The target was an EthD domain-containing protein from Mycosphaerellales.

Target sequence: MASSSSEGAYVTVSYPRTSTLEFNTDYYVNNHLAIVDKHWRQFGLKGWTVVHFPEGDASGQHTQAILHFDNVQQFEKAMAANIPEVMEDLKNYSNELPVRWYGKVLGRSG

Starting antibody Fv, with its heavy (HC) and light (LC) chains each numbered sequentially: VH: QVQLQESGPGLVKPSQTLSLTCSFSGFSISDPFTRAGWIRQPSGKGLEWLAHINDLGSISYNPSLKSRLTISKDTSKNQVSLKITSVTAADTAVYFCAHLRKTDKGKEYWGQGTLVTVSS VL: DIQMTQSTSSLSASVGDRVTITCRASQSINKVVNWYQQKPGKAVKLLIYYASRLQSGVPSRFSGSGSGTDYTLTISSLQQEDFATYFCQQNLEVPYTFGQGTKLEIK

This is the structural model for those sequences.
């Protein structure tokens, strides 16, 4: 059964695979996302998925998180809160900044 | 060196549109994890948050003023602008722009403000 | 809307004094609160974010604490340059409201 939400949003946080990237995938999945989940649940974070891309794939990405929010405004509130445990944790897993984008959920199955 | 400079009309007549511009130097408003916004302070009164716009172009407005506010950014000029329509004397205030740039310490910077007076 | 109340509008103190400024939220804000310093003719300065984290470049005599609805800014030993107006702001929910301010004056 497909479900849809006119106000659900997916926020993608993607780390491009560069020649200089040093990324701690185990910390990201097991520690950073746990911190994100703990602190951003109050802003409508419903879940997340982290994927790793094989070396040489066409996307040019290394690791990508997809965060599911109730809506984009909730993500904006999470960012505005500027929670340091979340926002200042990047140095513990990546030496480079991600690129980000978001989209409104128009439908999904599952 | 990070600097924010507000530019505004000084004097606006009632019912007109108030337009403000904030110019940024020392960083780009398109840098990841940035947020820029506007706050105002009527004479002898407290601060009132008006609006934010982030690096992704997402906008938040103060709900009490939302119907009269428009915030926008011009990345080629490194500027953020605010318009307030249908002004009254209640809109007389010093207008500040502010910018949050994500760093290890979550740095936030404000301009020195620009006075706008709404008067006949 | 979340209201932020600074019950003291004005406070007199001497250089070297320990000063505490309080701020109460109308509902729990889970430490999502900033403290600002404002002096006439100068840009507003962020001092503390997330209740207790010191902004870069802010002297260590400033500290913040609190949880739930009750938050404080403490200046452990006042300096001449600390006489200013201090505002709290909640950043949990739109609109991001400020307290009315506490003016710290020379005794």
């Amino acid at each position: 059964m497909a479900s849809s939400s006119s106000e659900g949003a997916y926020v993608t946080v993607s780390y491009p695979r560069t020649s200089t990237l040093e990324f701690n995938t185990d910390y990201y999945v097991n520690n950073h996302l746990a911190i994100v989940d703990k602190h951003w649940r109050q802003f409508g974070l419903k879940g997340w998925t982290v994927v790793h891309f094989p070396e040489g794939d066409a996307s040019g990405q290394h690791t990508q998180a997809i965060l599911h929010f109730d809506n984009v405004q909730q993500f904006e509130k999470a960012m505005a809160a500027n929670i340091p445990e979340v926002m200042e944790d990047l140095k513990n897993y990546s030496n480079e900044l991600p690129v980000r984008w978001y989209g409104k959920v128009l439908g999904r199955s599952g | 060196q990070v600097q924010l400079q507000e530019s505004g009309p000084g004097l606006v007549k009632p019912s007109q549109t108030l337009s403000l511009t904030c110019s940024f130097s020392g960083f780009s408003i398109s840098d990841p994890f940035t947020r820029a916004g506007w706050i105002r302070q009527p004479s002898g009164k407290g601060l009132e948050w008006l609006a934010h716009i982030n690096d992704l172009g997402s906008i938040s407005y103060n709900p009490s003023l939302k119907s009269r506010l428009t915030i926008s950014k011009d990345t080629s000029k490194n500027q953020v602008s605010l318009k307030i329509t249908s002004v009254t004397a209640a809109d007389t205030a010093v207008y500040f722009c502010a910018h949050l740039r994500k760093t290890d310490k979550g740095k936030e910077y404000w301009g020195q403000g620009t006075l706008v007076t709404v008067s006949s | 809307d979340i209201q932020m109340t600074q019950s003291t509008s004005s406070l007199s103190a001497s250089v070297g004094d320990r000063v505490t400024i309080t701020c109460r939220a109308s509902q729990s804000i889970n430490k999502v609160v900033n403290w600002y310093q404002q002096k006439p003719g100068k840009a507003v300065k962020l001092l503390i974010y997330y209740a207790s984290r010191l902004q870069s470049g802010v002297p260590s005599r400033f500290s913040g604490s609190g949880s739930g609805t009750d938050y404080t800014l403490t200046i452990s030993s006042l300096q001449q340059e600390d006489f200013a107006t201090y505002f709290c702001q909640q950043n949990l929910e739109v609109p991001y409201t400020f307290g009315q301010g506490t003016k710290l004056e020379i005794k």

Every complex described here was modelled, and every binding outcome was predicted from those models rather than measured.

## Candidate 1: HC D104→E

HC D104, in CDR-H3, had no stable contact with the target. Lengthening it to glutamate left predicted affinity essentially unchanged, so the starting design remained the parent sequence. The new side chain only grazed target E88, while HC S58 lost its packing on target E76 and its hydrogen bond to target Y102. The extra reach apparently found no useful partner.

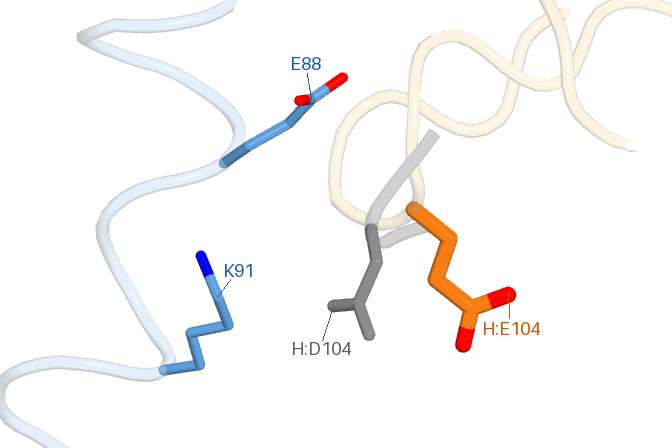
HC D104→E beside target E88 and K91, with the old side chain in gray, the new one in orange and target residues in blue. The close-ups each come from a single predicted structure, whose polar contacts are dashed; the description keeps to bonds found in a majority of the models.

## Candidate 2: HC S58→Y

In CDR-H2, HC S58 lay against target E76 and hydrogen-bonded to both E76 and Y102. With tyrosine here, the modelled interface improved, and this candidate became the parent sequence. The ring packed against target V72 and Y102, suggesting that covering this partly nonpolar patch was worth more than serine's hydrogen bonds.

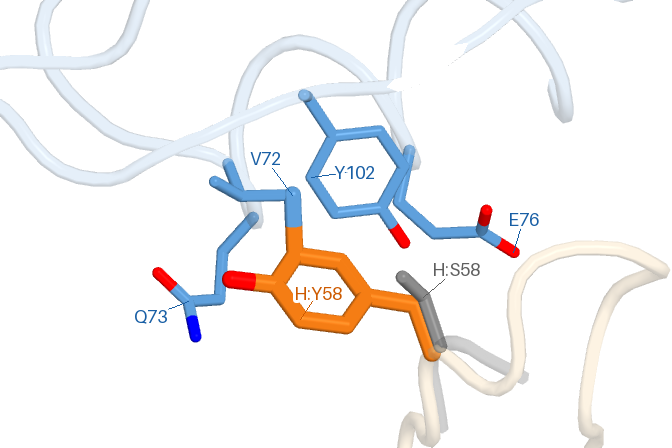
HC S58→Y with target V72, Q73, E76 and Y102.

## Candidate 3: HC H52→K + LC V32→W

HC H52 in CDR-H2 brushed target E76, and LC V32 in CDR-L1 rested on target A81. Predicted affinity fell sharply, and the pair was discarded. No reliable binding geometry emerged. Tryptophan may have been too bulky for the space beside the target alanine, but its effect could not be separated from the lysine's.

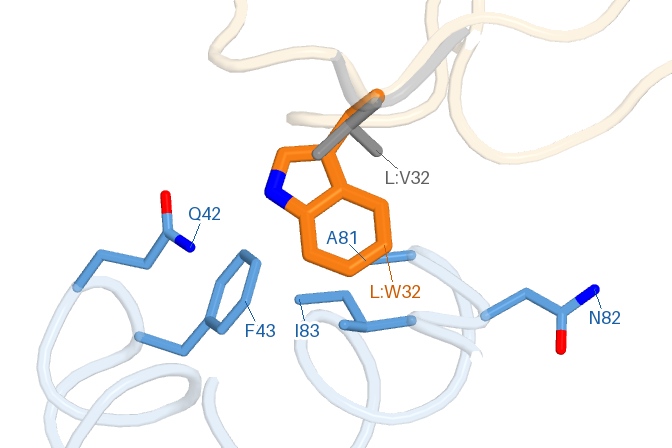
LC V32→W, overlaid on the parent sequence's pose, with target Q42, F43, A81, N82 and I83.

## Candidate 4: HC N54→D + HC D55→N

These replacements shifted a negative charge along CDR-H2, where HC N54 hydrogen-bonded to target E76 and HC D55 formed a salt bridge with target R100. The swap was predicted to diminish binding greatly and was not kept. The binder could not be placed with confidence. Plausibly, the charge had left a complementary arginine only to face a repelling glutamate.

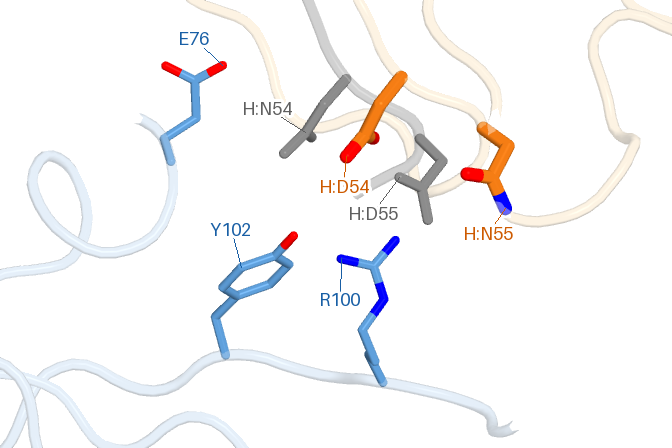
HC N54→D + HC D55→N with target E76, R100 and Y102.

## Candidate 5: HC S60→R + LC Y50→M

HC S60 in CDR-H2 made marginal contact with target E76, while LC Y50 in CDR-L2 covered target I83 and P84. The modelled interface deteriorated severely, leaving the parent sequence in place. There were no trustworthy new contacts to inspect. Loss of the aromatic ring, crowding by arginine, or both could have been responsible.

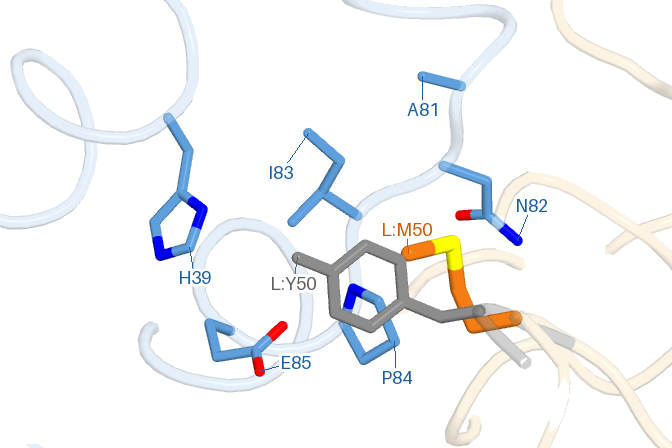
LC Y50→M with target H39 and the stretch from A81 to E85.

## Candidate 6: LC N30→Y

LC N30, in CDR-L1, only just reached target Q42. Predicted affinity fell with tyrosine, which was dropped. The ring engaged target Q42 no more closely. Elsewhere, HC F33 gained packing on target M87 and HC K102 on target M79, while HC R35 lost its packing on target A80. These mixed shifts did not clearly explain the decline.

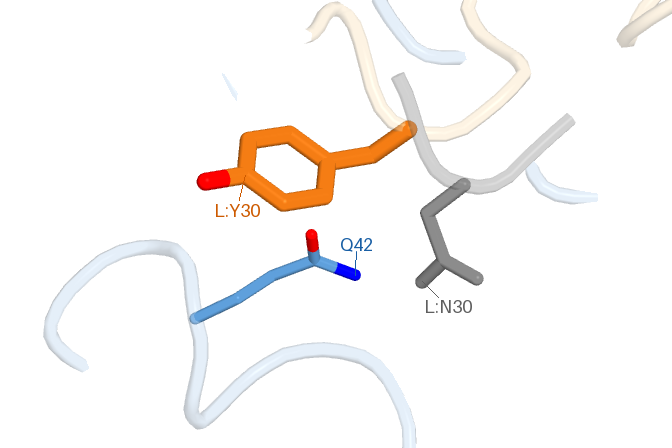
LC N30→Y beside target Q42.

## Candidate 7: LC N30→D

The same asparagine, lightly touching target Q42, was next changed to aspartate. This was predicted to diminish binding severely, and the parent sequence stood. The model gave no dependable arrangement of the complex. Since the two side chains are nearly alike in shape, the added charge or the lost hydrogen-bond donor was the likely cause.

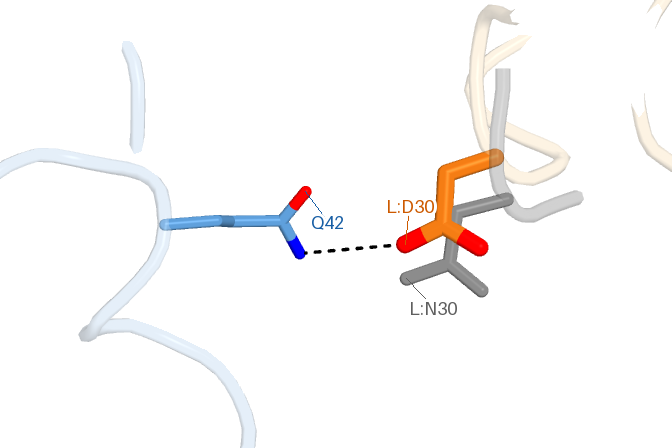
LC N30→D beside target Q42.

## Candidate 8: LC R53→K + LC N91→G

LC R53 in CDR-L2 lay on target P84 and formed a salt bridge with target E88; LC N91 in CDR-L3 skimmed target A80 and A81. The modelled interface deteriorated, and neither replacement was retained. Lysine kept the proline contact without the salt bridge, and glycine grazed only target A81. Either the missing charge pair or a more flexible CDR-L3 might have mattered.

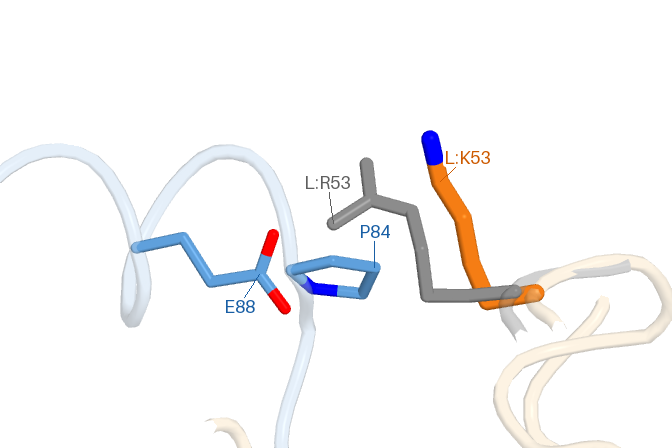
LC R53→K with target P84 and E88.

## Candidate 9: LC N30→D + LC R53→K

This pairing altered LC N30, at the fringe of target Q42, and LC R53, which engaged target P84 and E88. A steep fall in predicted affinity ruled it out, and the binder's placement was uncertain. The aspartate had done similar damage alone, so it probably sufficed to explain the result.

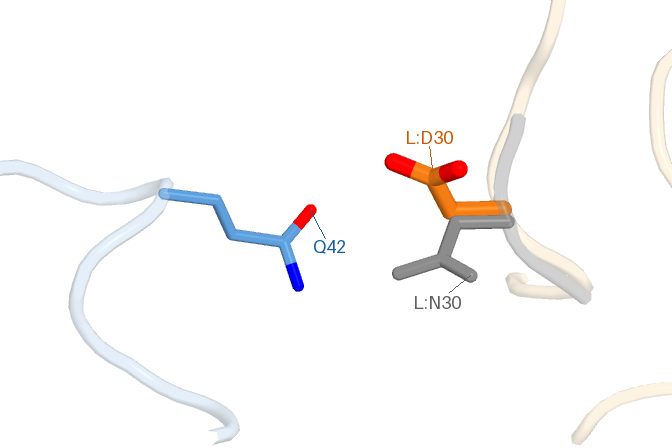
LC N30→D, overlaid on the parent sequence's pose, beside target Q42.

## Candidate 10: HC Y58→S + LC N91→G

HC Y58, packed against target V72 and Y102, reverted to serine, while LC N91, loosely touching target A80 and A81, became glycine. Predicted affinity fell, so the parent sequence kept both residues.

Serine again touched and hydrogen-bonded to target E76, and glycine stayed near both alanines. HC R35 and LC Y96 lost their packing on target A80, although HC F33, L56 and K102 gained contacts with target M87, F75 and M79, respectively. Giving up the tyrosine probably contributed, but the glycine's share was unresolved.

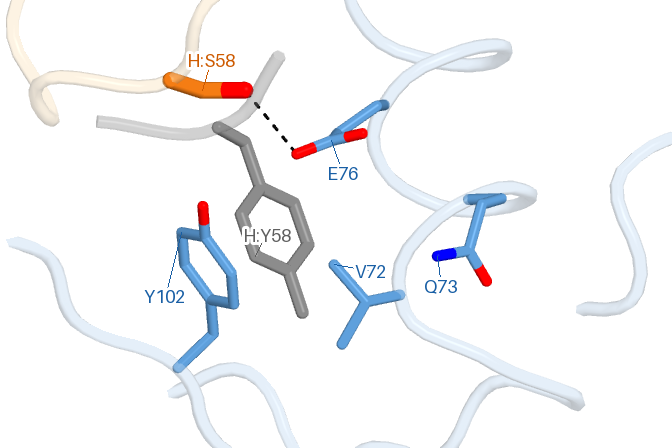
HC Y58→S with target V72, Q73, E76 and Y102.

## Candidate 11: HC Y58→L + LC Y50→R

Two tyrosines were replaced: HC Y58, against target V72 and Y102, and LC Y50, against target I83 and P84. The combination was predicted to diminish binding greatly and was set aside.

Leucine nevertheless contacted target V72, F75, E76 and Y102, and arginine kept its predecessor's partners while adding a salt bridge to target E85. HC F33, L56 and K102 made the same gains as in candidate 10. The contacts did not explain the outcome, though flat, rigid rings may have fitted these surfaces better.

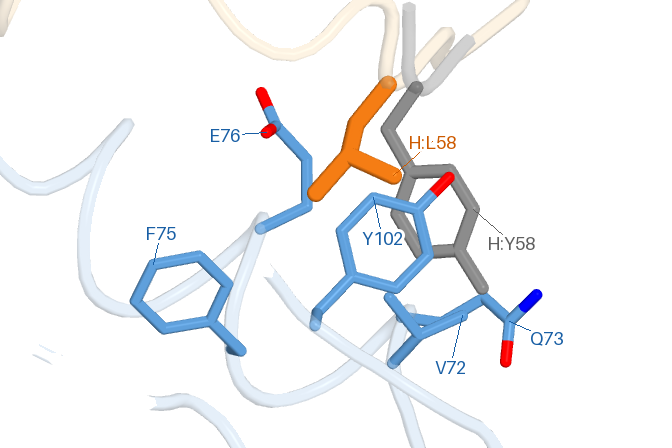
HC Y58→L with target V72, Q73, F75, E76 and Y102.

## Candidate 12: HC T103→I + HC G106→Y

Neither HC T103 nor HC G106, both in CDR-H3, touched the target consistently. Predicted affinity rose, and both replacements entered the parent sequence.

Isoleucine settled against target M87 and tyrosine against target N82. HC D104 formed a backbone-to-backbone hydrogen bond with target M87, HC K102 shifted its packing from that methionine to target M79, and LC N91 bonded to the backbone of target A80. LC Y49 lost its packing on target P84. The larger side chains seemingly seated the loop more closely, though neither was tested alone.

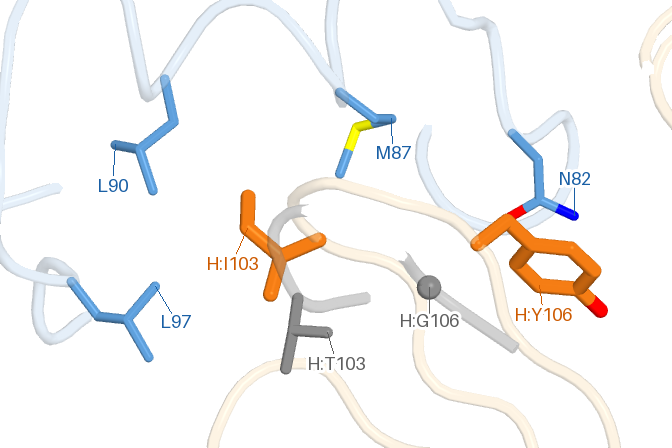
HC T103→I + HC G106→Y with target N82, M87, L90 and L97.

## Candidate 13: HC K102→N

In the same loop, HC K102 now leaned on target M79 and hydrogen-bonded to target N82. Asparagine was predicted to boost binding and was carried forward. It preserved that hydrogen bond and added one to the backbone of target M79. HC Y106 also bonded to target N82, and LC Y49 regained target P84. A short, neutral amide probably suited this polar niche better than a long, charged chain.

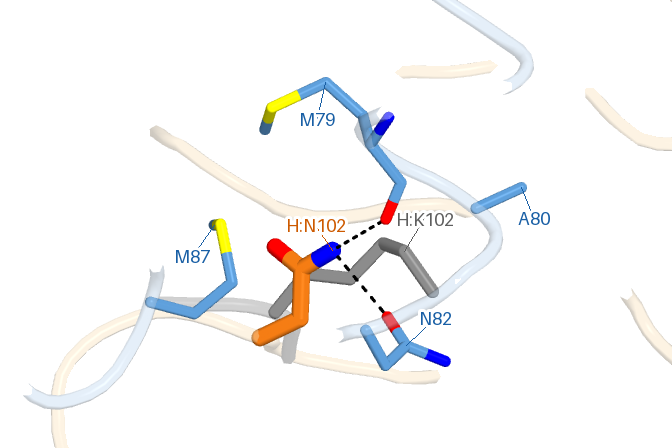
HC K102→N with target M79, A80, N82 and M87.

## Candidate 14: LC R53→K

By now LC R53 rested on target P84 and formed salt bridges with target E85 and E88. With lysine, predicted affinity held about level, and the parent sequence retained arginine. Only the proline contact survived, so the salt bridges appeared to contribute little. This cast suspicion on the glycine in candidate 8, although the parent sequence had since changed.

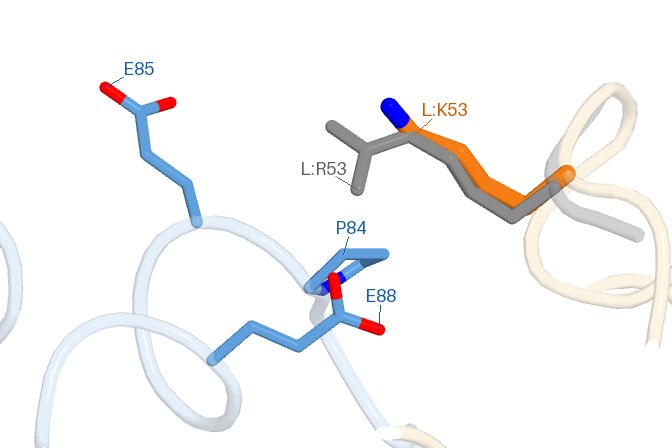
LC R53→K with target P84, E85 and E88.

## Candidate 15: HC F33→Y

HC F33 in CDR-H1 nestled against target M79, P98 and R100. The modelled interface fared about the same with tyrosine, which was not adopted. The ring additionally reached target M87 and L97, and HC P32 also met that leucine, but HC N54 lost its hydrogen bond to target Y102. Gains and losses may have cancelled.

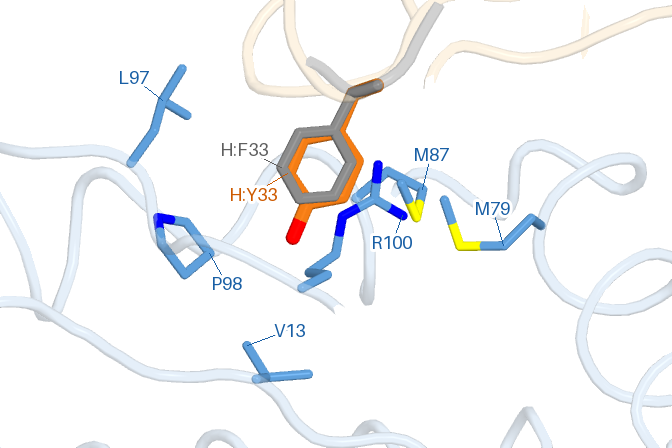
HC F33→Y with target V13, M79, M87, L97, P98 and R100.

## Candidate 16: LC Y50→I + LC N91→R

LC Y50 covered target I83 and P84, and LC N91 now hydrogen-bonded to the backbone of target A80 and A81. Predicted affinity fell steeply, and the pair was rejected. No convincing docked arrangement was found. Removing a broad ring and inserting a long cation could each have disturbed the fit along this stretch.

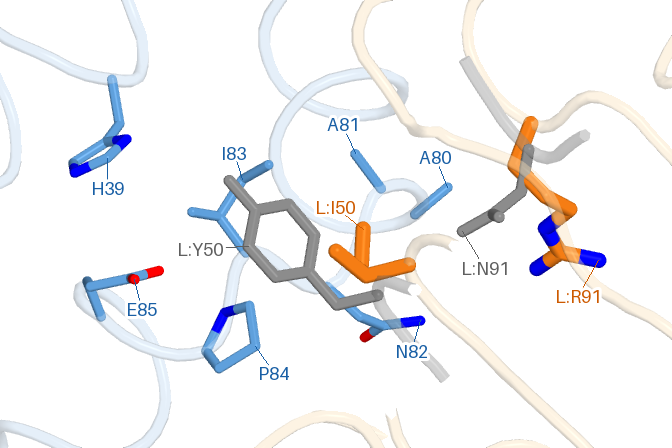
LC Y50→I + LC N91→R with target H39 and the stretch from A80 to E85.

## Candidate 17: LC N91→R

Here only LC N91, the partner of the target backbone at A80 and A81, was replaced. The modelled interface deteriorated greatly, so asparagine stayed. Arginine merely brushed target A80, A81 and N82 without those hydrogen bonds, and HC I103 lost its packing on target M87. It was probably too long for the site and could alone have accounted for the preceding result.

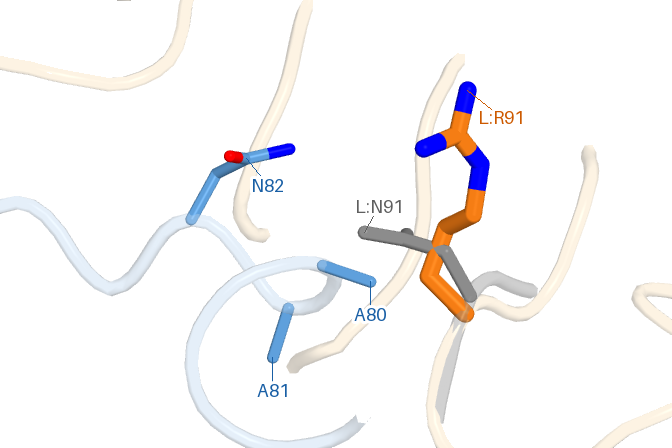
LC N91→R with target A80, A81 and N82.

## Candidate 18: LC Y50→Q

Glutamine replaced the LC Y50 ring that lay over target I83 and P84. It was predicted to diminish binding and was not kept. Both contacts persisted, but HC I103 again came away from target M87. Aromatic rings pack well against proline, which may explain why every candidate lacking this tyrosine lost ground, although only this one isolated the position.

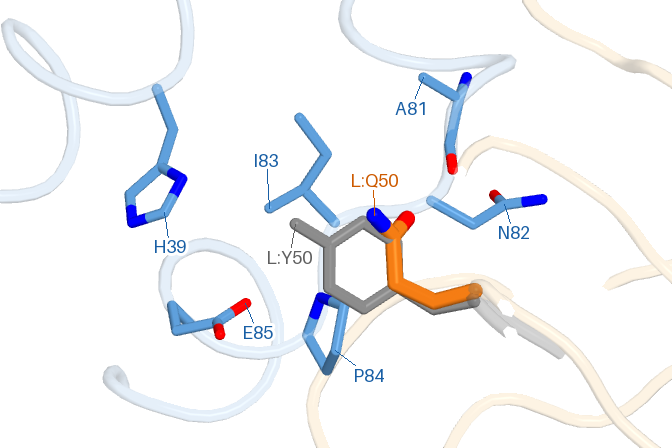
LC Y50→Q with target H39 and the stretch from A81 to E85.

## The resulting design

The best design was candidate 13, carrying HC S58→Y + HC K102→N + HC T103→I + HC G106→Y. Its interface was modelled with confidence, and its predicted affinity had risen far above that of the start.

Final sequence: VH: QVQLQESGPGLVKPSQTLSLTCSFSGFSISDPFTRAGWIRQPSGKGLEWLAHINDLGYISYNPSLKSRLTISKDTSKNQVSLKITSVTAADTAVYFCAHLRNIDKYKEYWGQGTLVTVSS VL: DIQMTQSTSSLSASVGDRVTITCRASQSINKVVNWYQQKPGKAVKLLIYYASRLQSGVPSRFSGSGSGTDYTLTISSLQQEDFATYFCQQNLEVPYTFGQGTKLEIK

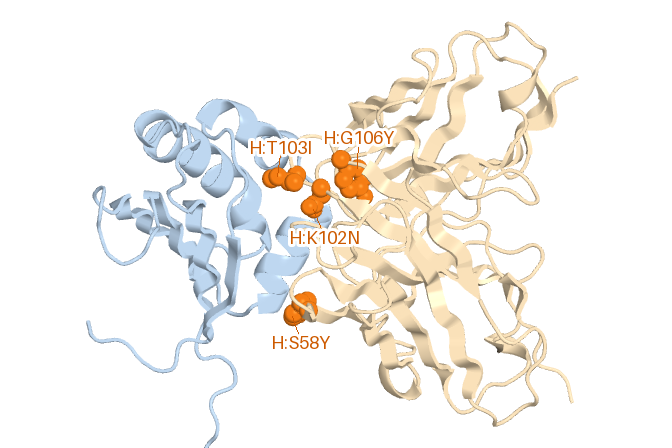
The whole final complex, with the target in pale blue, the binder in pale orange and side chains that differ from the start as orange spheres.

## What the predictions favored

The predictions favored a close fit along the target from M79 to M87. In CDR-H3, this meant a short amide at HC 102, with a branched hydrophobic residue at HC 103 and tyrosine at HC 106 introduced together. The light chain was best served by an aromatic ring at LC 50 over target I83 and P84, and by asparagines at LC 91, facing the target backbone, and LC 30, which ultimately hydrogen-bonded to target Q42.

On the adjoining surface, tyrosine was preferred at HC 58, where it finally lay against target V72, Q73 and E76. The favored arrangement also kept a neutral amide at HC 54 beside target E76 and an acid at HC 55 opposite target R100. HC 33 accepted phenylalanine or tyrosine, and LC 53 arginine or lysine.

The models argued against aspartate or tyrosine at LC 30, arginine at LC 91, removing the LC 50 ring and swapping the HC 54 and 55 side chains. Glycine at LC 91, tryptophan at LC 32 and cations at HC 52 or 60 were suspect, but were seen only in combinations. Overall, snug packing and short-reach hydrogen bonds appeared to suit this target better than added charge.